The target was a YciI family protein from an unclassified Luteococcus.

Target sequence: MSKTYLLQYTYGDGDRMVVLEEHKAYMRELVERRVNVVAGAYGPDETPGAVFVLRAGSPDEVAALSDADPFHSGGFVAERWITEFIPMSGELVEQVKG

Starting antibody Fv, numbered sequentially along each chain: VH: QVQLVQSGAEVKKPGASVKVSCKASGYDFTRSLTHWVRQAPGQGLEWMGRIYPYNGKTKYAPRLQDRVTMTRDTSTSTVYMELSSLRSEDTAVYYCASHHKIGLYWGQGTTVTVSS VL: DVVMTQSPLSLPVTLGQPASISCKSSQSLVNSEGYTSLNWFQQRPGQSPRRLIYQVSKRSPGVPDRFSGSGSGTDFTLKISRVEAEDVGVYYCLQYYGYTSLFGQGTRLEIK

Modelled complex:
């Protein structure tokens, strides 16, 4: 049974733009697989980072998805967190549910 | 501590191949995009290509792509660069460089001399 | 074909004085997200290169604030506000655009 997870990154001081096009291609593949629900970068005044709302069966599956992300496999992610997310309210609750 | 240690100097004849190694320690090898860069005597830096140790995926500089192969061995935390059909203009110091979250780390360089 | 051109190729500077190095590309280096992956590297005599600046203007960890980068589109500049003896070496710009990377030809900084 599929669940919804938040995958969150903080970025290190590496130049992740070196792999940007590969990262974007990977994220498009995850949209096509209905895994990547929505993703976004933190605002310019925040610590550089991102959040990805992903459909997966387990935290280990999310970790594997993240491991394959060029931003992570290339060495540009300083820290990451994986948290099960239970959509409760909002305009898009049904679209975000696993 | 992050460290990249490269194999020793090589002397080769034109037409031969050379394989340079770059052994990583002090970090998760599978989470580091690794580049190869070379420098001919008295010349500037030339980017040769890159490899993801995670899955072995590569991209090569177009002018070298028919002669260069990059591989890795995750069990030894080592990346390799092999350059075939060597010419005298391939005489250079070859560097590996790896991204790790807070920086870009360089190996010590490997001198390859191609002479008749 | 993108061509990266540095000027000057040789830069003699008096200690304590400013230095400025130009890097120009034949085409705009702005990627699909509006970012420019233009880096500056320093290679001291007998040493491996080290990165000073990435994404045009961001200093790498441990790089003194006397080093600064600027520019956009096709024109980029590395500045050293006060040259120190340890700054002797060759400076390279490097761009990532799409799937390729290219170094400039280098600028040799020397103390007069």
């Amino acid at each position: 049974m599929s669940k919804t997870y938040l995958l969150q990154y903080t970025y290190g001081d590496g130049d992740r733009m070196v792999v940007l096009e590969e990262h974007k291609a990977y994220m498009r593949e995850l949209v096509e697989r209905r895994v990547n629900v929505v993703a976004g970068a933190y605002g310019p005044d925040e610590t550089p980072g991102a959040v990805f709302v992903l459909r997966a069966g387990s935290p280990d599956e999310v970790a594997a998805l993240s491991d394959a992300d060029p931003f992570h496999s290339g060495g540009f992610v300083a820290e990451r967190w994986i948290t099960e997310f239970i959509p409760m309210s909002g305009e898009l609750v049904e679209q975000v549910k696993g | 501590q992050v460290q990249l240690v490269q194999s020793g100097a090589e002397v080769k004849k034109p037409g031969a191949s050379v394989k340079v190694s770059c052994k990583a320690s002090g970090y998760d090898f599978t989470r580091s995009l690794t580049h190869w860069v070379r420098q001919a005597p008295g010349q500037g830096l030339e980017w040769m290509g890159r490899i993801y140790p995670y899955n072995g995926k590569t991209k090569y500089a177009p002018r070298l792509q028919d002669r260069v192969t990059m591989t890795r061995d995750t069990s030894t935390s080592t990346v390799y660069m092999e350059l075939s059909s060597l010419r005298s203009e391939d005489t250079a110091v070859y560097y590996c460089a790896s991204h790790h979250k807070i920086g870009l780390y360089w190996g010590q360089g490997t001198t390859v001399t191609v002479s008749s | 074909d993108v061509v990266m051109t540095q000027s000057p190729l040789s830069l003699p500077v008096t200690l304590g004085q400013p230095a400025s190095i130009s890097c120009k590309s034949s085409q705009s280096l702005v990627n699909s997200e509006g970012y420019t992956s233009l880096n500056w590297f320093q290679q001291r005599p007998g040493q491996s290169p080290r990165r000073l600046i990435y994404q045009v203007s961001k200093r790498s960890p441990g790089v003194p604030d006397r080093f600064s980068g600027s520019g956009s589109g096709t024109d980029f500049t590395l500045k050293i506000s006060r040259v120190e003896a340890e700054d002797v070496g060759v400076y390279y710009c490097l761009q990532y655009y799409g799937y390729t990377s290219l170094f400039g030809q280098g600028t040799r900084l020397e103390i007069k």

The structures and outcomes described here were computed predictions of the interface, and none was measured in a laboratory.

Once heavy-chain R50Y and light-chain S37A were introduced, the antibody became a much weaker predicted binder. Heavy-chain Arg50 had formed a salt bridge with target Glu22 and a hydrogen bond to the Val18 backbone, while light-chain Ser37 had hydrogen-bonded to target Asp15. Tyrosine lacks the charge and alanine the hydroxyl, so either loss could have mattered. The mutant could not be placed reliably on the target, and the starting design remained the parent.

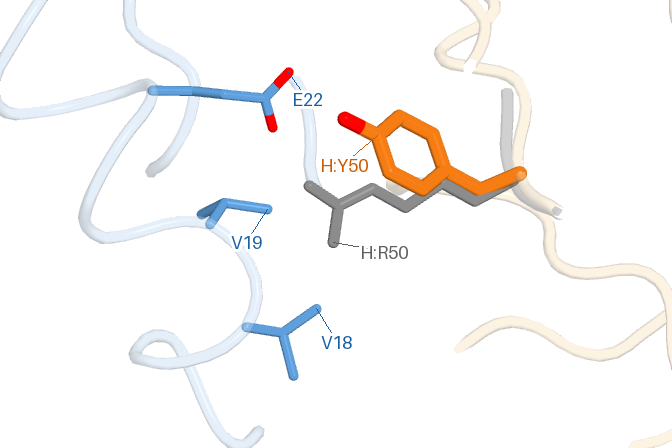
Heavy-chain R50Y, overlaid on the parent's pose, near target Val18, Val19 and Glu22, with the old side chain gray, the new one orange and the target blue. In every panel, a dashed line is a polar contact in that particular model; only those that persist from model to model count as bonds in the text.

Predicted binding strength for the mutant carrying heavy-chain L33H and light-chain S32N was far lower than for the parent. Heavy-chain Leu33 had rested against target Gly74 and Phe76, with a backbone hydrogen bond to Gly74, and light-chain Ser32 had hydrogen-bonded to target Glu21 and Lys24. A polar histidine may have suited that nonpolar patch poorly, but without a dependable structure neither mutation could be singled out. Both were discarded.

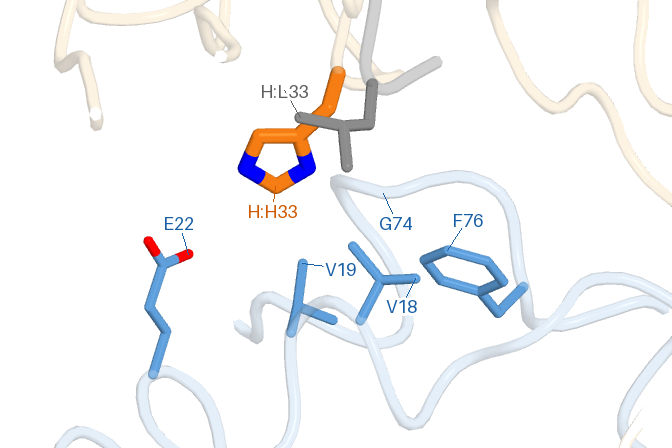
Heavy-chain L33H near target Val18, Val19, Glu22, Gly74 and Phe76.

The model suggested that heavy-chain Y54F with light-chain S37K left affinity much lower than before. Heavy-chain Tyr54, in CDR-H2, had lain against target Asp67, Ala68 and Ser73, and phenylalanine kept its ring but not its hydroxyl. Lysine might have complemented target Asp15, yet it was perhaps too long for the space that light-chain Ser37 had occupied. No credible binding mode emerged to test this idea, and the parent was retained.

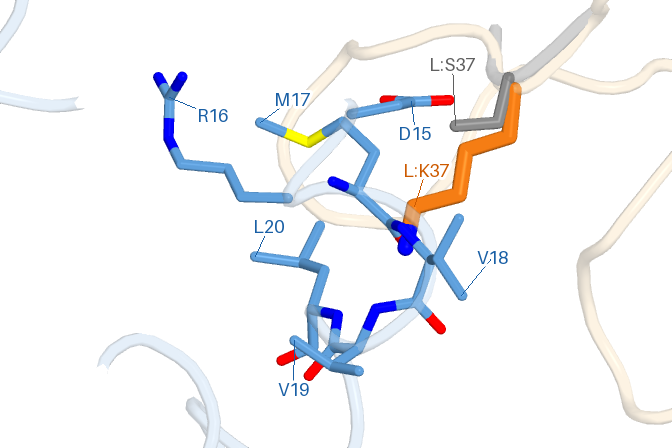
Light-chain S37K, overlaid on the parent's pose, beside the target segment from Asp15 to Leu20.

With heavy-chain Y54D and light-chain Y54E, the antibody was expected to bind less readily. Heavy-chain Asp54 only grazed target Asp67 and Ser73. In the light-chain framework, Tyr54 had covered target Asp13 and Asp15 and hydrogen-bonded to the Asp13 backbone, whereas glutamate kept only the Asp15 contact. Each mutation replaced a broad ring with a negative charge near acidic target residues, a plausible reason for the decline. Neither was kept.

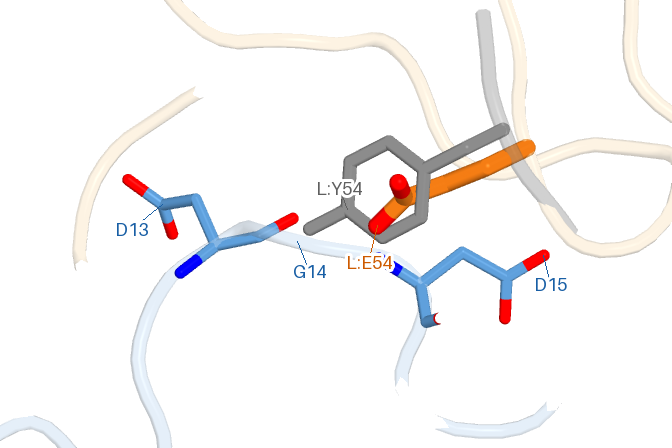
Light-chain Y54E beside target Asp13, Gly14 and Asp15.

With the parent as the baseline, heavy-chain Y54F combined with light-chain Y35R sharply lowered predicted affinity. Light-chain Tyr35, in CDR-L1, had leaned on target Met17, and arginine put a charge at this hydrophobic contact. The mutant's placement was too uncertain to interpret, and it was dropped. Heavy-chain Y54F had now appeared in two poor mutants, which cast suspicion on the missing hydroxyl, although a second mutation was present each time.

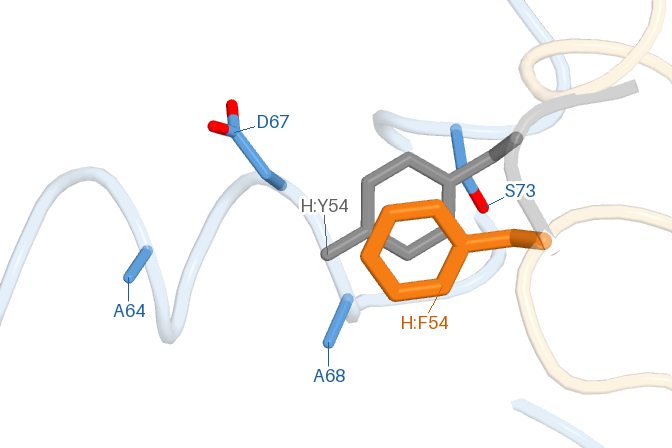
Heavy-chain Y54F near target Ala64, Asp67, Ala68 and Ser73.

Relative to the parent, heavy-chain H100N with light-chain Y54T strengthened the modelled association. Heavy-chain Asn100, in CDR-H3, brushed target Gly14 and Gly75, much as histidine had brushed Gly75. Light-chain Thr54 gave up the tyrosine's contacts with target Asp13 and Asp15, and heavy-chain Tyr52 lost its contact with target Ser73. These changes did not explain the gain, though they suggested that the light-chain ring was dispensable. The double mutant became the parent.

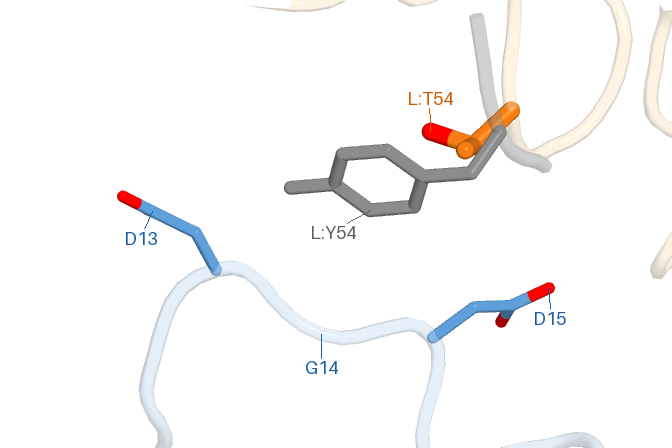
Light-chain Y54T beside target Asp13, Gly14 and Asp15.

Once heavy-chain Y52L was introduced, the antibody became a tighter predicted binder. This CDR-H2 tyrosine had contacted target Val19, Glu22, Pro70 and Gly74 and hydrogen-bonded to Glu22, whereas leucine only skimmed Ser73 and Gly74. Heavy-chain Arg31, however, gained a salt bridge, packing and a backbone hydrogen bond with target Asp67, while hydrogen bonds to target Lys24, Gly75 and Val77 disappeared from the interface. The smaller side chain may have let the neighbouring loops settle more favourably. Y52L was carried forward.

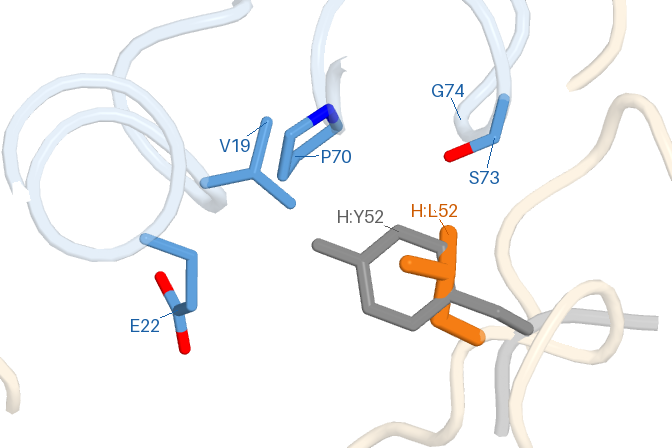
Heavy-chain Y52L among target Val19, Glu22, Pro70, Ser73 and Gly74.

Binding of the light-chain Y96W mutant was computed to be weaker than that of the parent. In CDR-L3, Tyr96 had packed against target Asp15 and Val18, but tryptophan made no lasting contact. Heavy-chain Lys59 gained a salt bridge with target Glu22, while heavy-chain Arg31 and Lys101 lost hydrogen bonds to the target backbone. The larger indole probably did not fit where the tyrosine had, and the mutation was rejected.

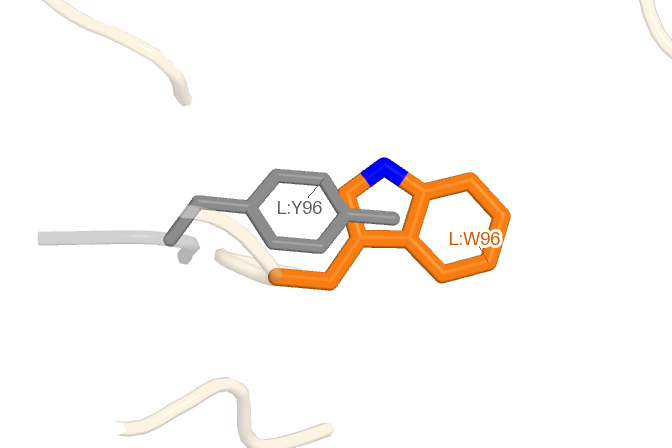
Light-chain Y96W, with the parent overlaid on the mutant's pose and no target residue close enough to be drawn.

The model suggested that light-chain Y35R, this time alone, left affinity about where it was. Tyrosine had hydrogen-bonded to target Asp15 and touched Met17. Arginine instead reached the backbone of target Tyr42, Gly43, Pro44 and Glu46 and lay against Pro44 and Pro48, but came close to the like-charged Arg16. Light-chain Glu33 also switched its salt bridge from target Lys24 to Arg16. The gains and losses of this rearrangement apparently cancelled, and the parent was unchanged.

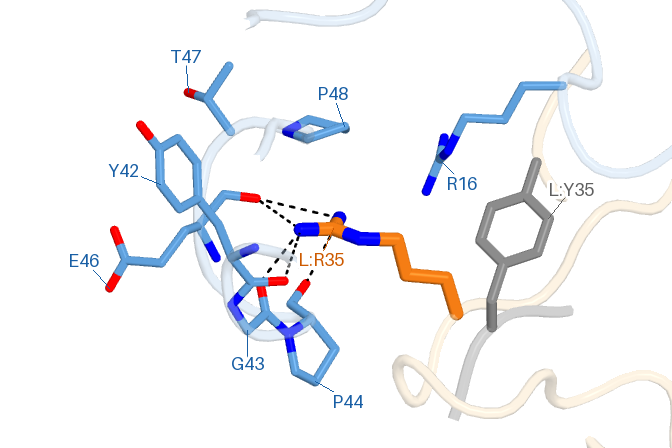
Light-chain Y35R, with the parent overlaid on the mutant's pose, near target Arg16, Tyr42, Gly43, Pro44, Glu46 and Pro48.

Carrying heavy-chain K59E and G103S, the antibody was predicted to bind far less readily. Heavy-chain Lys59 had been at the fringe of target Glu22, so glutamate brought two negative charges together. Heavy-chain Ser103 lost the glycine's faint contact with target Asp13, and heavy-chain His99 lost its hold on target Gly75. Repulsion was a likely contributor, although replacing a flexible glycine could also have distorted CDR-H3. The pair was set aside.

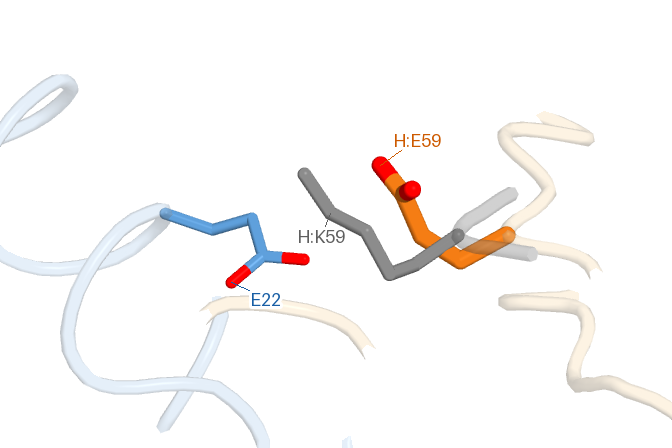
Heavy-chain K59E beside target Glu22.

Against the parent as baseline, heavy-chain S32L with heavy-chain Y54P greatly reduced predicted affinity. Heavy-chain Ser32, in CDR-H1, had shared a backbone hydrogen bond with target Ser73, a close approach that a bulky leucine might obstruct. Proline removed the aromatic ring that had covered target Asp67, Ala68 and Ser73, and would also constrain CDR-H2. The complex could not be modelled with confidence, and neither mutation was adopted.

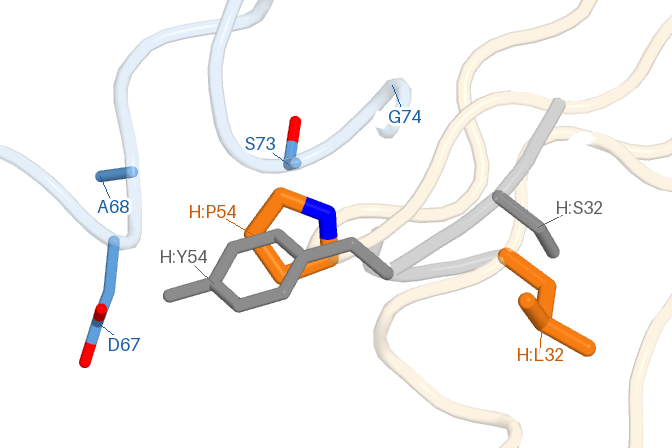
Heavy-chain Y54P and S32L near target Asp67, Ala68, Ser73 and Gly74.

Relative to the parent, heavy-chain Y54L weakened the predicted association. Leucine still touched target Ser73 but no longer covered Asp67 or Ala68. Heavy-chain Arg31 lost its hydrogen bond to the target Asp67 backbone and heavy-chain Lys101 released target Ala78, although heavy-chain Leu33 gained contacts with target Gly74. Because this mutation stood alone, it gave the clearest indication that the site favoured tyrosine over a smaller hydrophobic side chain. The tyrosine was retained.

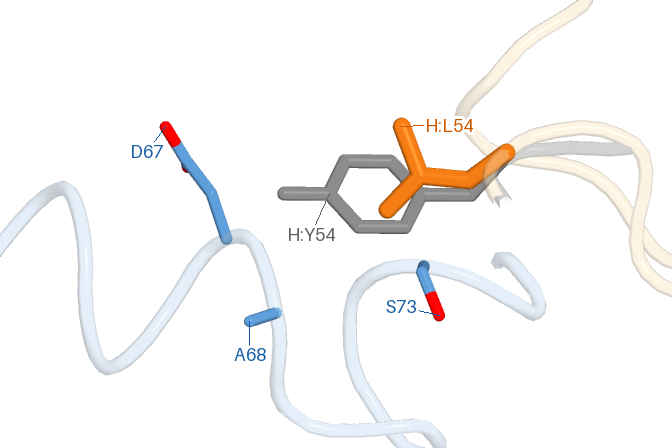
Heavy-chain Y54L beside target Asp67, Ala68 and Ser73.

Once heavy-chain H99Q and K101E were introduced into CDR-H3, the antibody was modelled as a tighter binder. Like histidine, heavy-chain Gln99 hydrogen-bonded to the target Gly75 backbone and lay against Phe76, but it also reached the Asp13 backbone. Heavy-chain Glu101 exchanged the lysine's contacts with target Ala78 for a backbone hydrogen bond with Gly75, and heavy-chain Arg31 traded target Asp67 for the Val77 backbone. A flexible amide bridging two target loops may have helped, though the two mutations were not separated. This mutant became the parent.

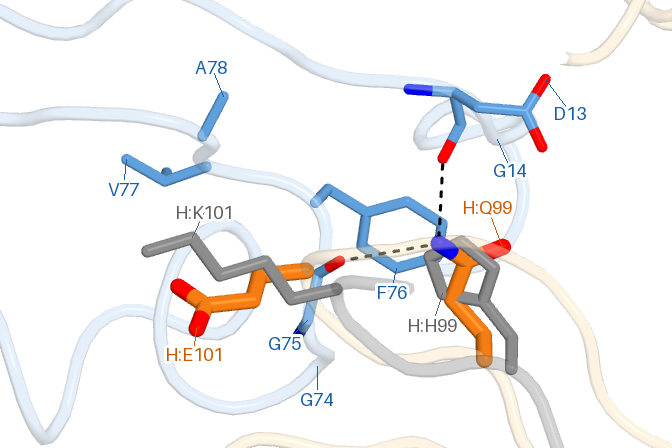
Heavy-chain H99Q and K101E near target Asp13, Gly14, Gly75, Phe76 and Ala78.

Predicted binding strength for the light-chain L35 substitution, Y35L, was roughly level with the parent. Leucine preserved the contact with target Met17 but could not make the hydrogen bond that tyrosine now formed with Arg16. Light-chain Asn31 gained packing against target Met17. Together with the arginine result, this suggested a tolerant position, and the mutation was not carried forward.

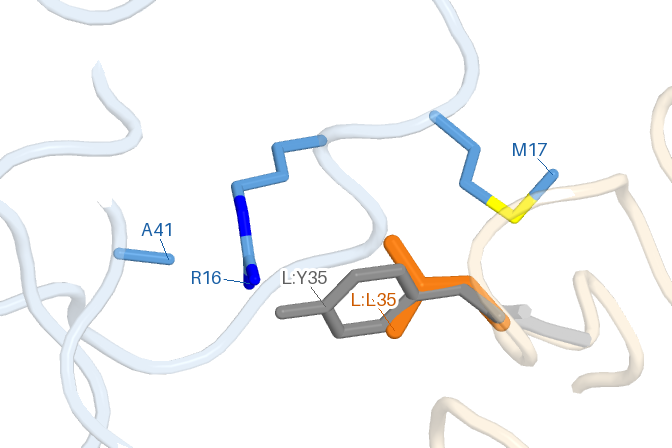
Light-chain Y35L near target Arg16, Met17 and Ala41.

According to the model, heavy-chain L33V with light-chain K58G left affinity lower than before. Heavy-chain Val33 still met target Gly74 and Phe76 but lacked the backbone hydrogen bond to Gly74, and light-chain Gly58 lost the lysine's marginal contact with target Gly12. Hydrogen bonds from heavy-chain Gln99 to target Gly75 and from light-chain Ser60 to target Asp13 also vanished. The shorter, β-branched valine may have shifted the backbone pairing, or the glycine may have loosened CDR-L2. Both were discarded.

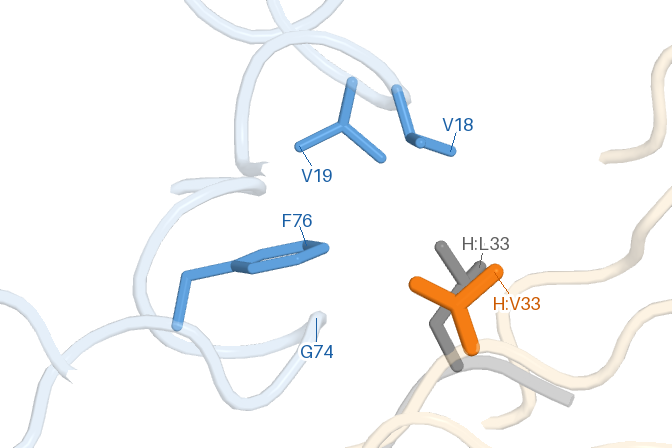
Heavy-chain L33V near target Val18, Val19, Gly74 and Phe76.

With heavy-chain L104F and light-chain N31K, the antibody was expected to bind much less readily. Heavy-chain Leu104 had lightly touched target Asp13, and light-chain Asn31 target Met17 and Leu20, but neither replacement held a contact. Heavy-chain Gln99 and Glu101 also lost their hydrogen bonds to target Asp13 and Gly75, respectively. Larger side chains at these peripheral positions may have displaced CDR-H3, and the parent was kept.

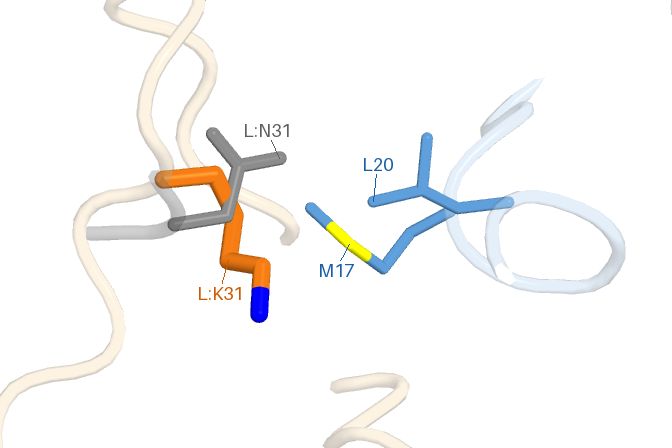
Light-chain N31K, with the parent overlaid on the mutant's pose, near target Met17 and Leu20.

Taking the parent as the baseline, heavy-chain I102F with light-chain Q55D lowered computed affinity. Heavy-chain Ile102 had grazed target Asp13, and light-chain Gln55 had skirted target Gly14 through Met17. Both new side chains fell out of contact, and heavy-chain Glu101 again lost its backbone bond with target Gly75. An aspartate near target Asp15 may have been unfavourable, as may a bulky ring in CDR-H3. Neither mutation was retained.

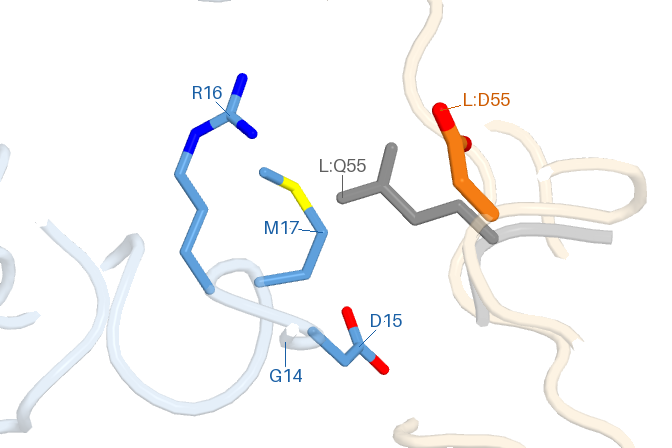
Light-chain Q55D beside target Gly14, Asp15, Arg16 and Met17.

The best design therefore combined heavy-chain Y52L, H99Q, H100N and K101E with light-chain Y54T. It had a confidently modelled interface and was predicted to bind far better than the starting antibody.

Final sequence: VH: QVQLVQSGAEVKKPGASVKVSCKASGYDFTRSLTHWVRQAPGQGLEWMGRILPYNGKTKYAPRLQDRVTMTRDTSTSTVYMELSSLRSEDTAVYYCASQNEIGLYWGQGTTVTVSS VL: DVVMTQSPLSLPVTLGQPASISCKSSQSLVNSEGYTSLNWFQQRPGQSPRRLITQVSKRSPGVPDRFSGSGSGTDFTLKISRVEAEDVGVYYCLQYYGYTSLFGQGTRLEIK

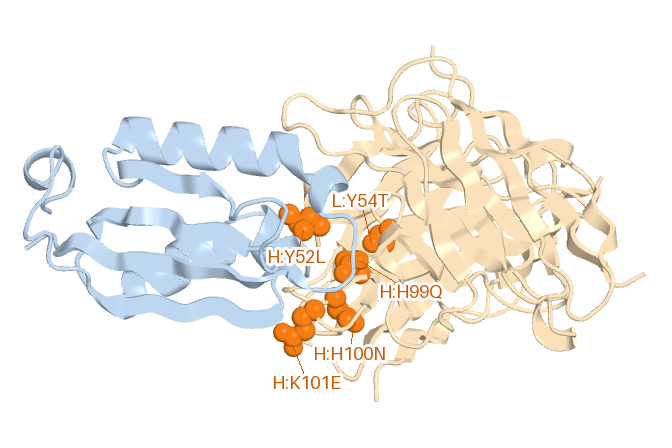
The final complex, with the target pale blue, the antibody pale orange and the side chains that differ from the start shown as orange spheres.

Overall, the predictions favoured a heavy chain that paired with the backbone of target Ser73, Gly74 and Gly75, through heavy-chain Ser32, Leu33 and Glu101. Heavy-chain Leu33 also covered target Phe76, Gln99 linked the Asp13 and Gly75 backbones, and Arg31 engaged His72 and Val77. In CDR-H2, the preferred arrangement was a positive Arg50 facing target Glu22, leucine rather than tyrosine at position 52, and Tyr54 across target Asp67, Ala68 and Ser73.

On the light chain, the favoured design offered small polar groups to the acidic target loop, with Ser37 and Asn39 at Asp15, and Ser60 joining the positive Arg51 at Asp13. Light-chain Glu33 paired with target Lys24 and Tyr96 covered target Met17 and Val18, while position 35 accepted varied side chains and position 54 needed no ring. The predictions argued against replacing heavy-chain Tyr54 or enlarging light-chain Tyr96. Less certainly, since the evidence came from double mutants, they also disfavoured new negative charges near target Asp15, Glu22 or Asp67, and added bulk at heavy-chain positions 102 to 104.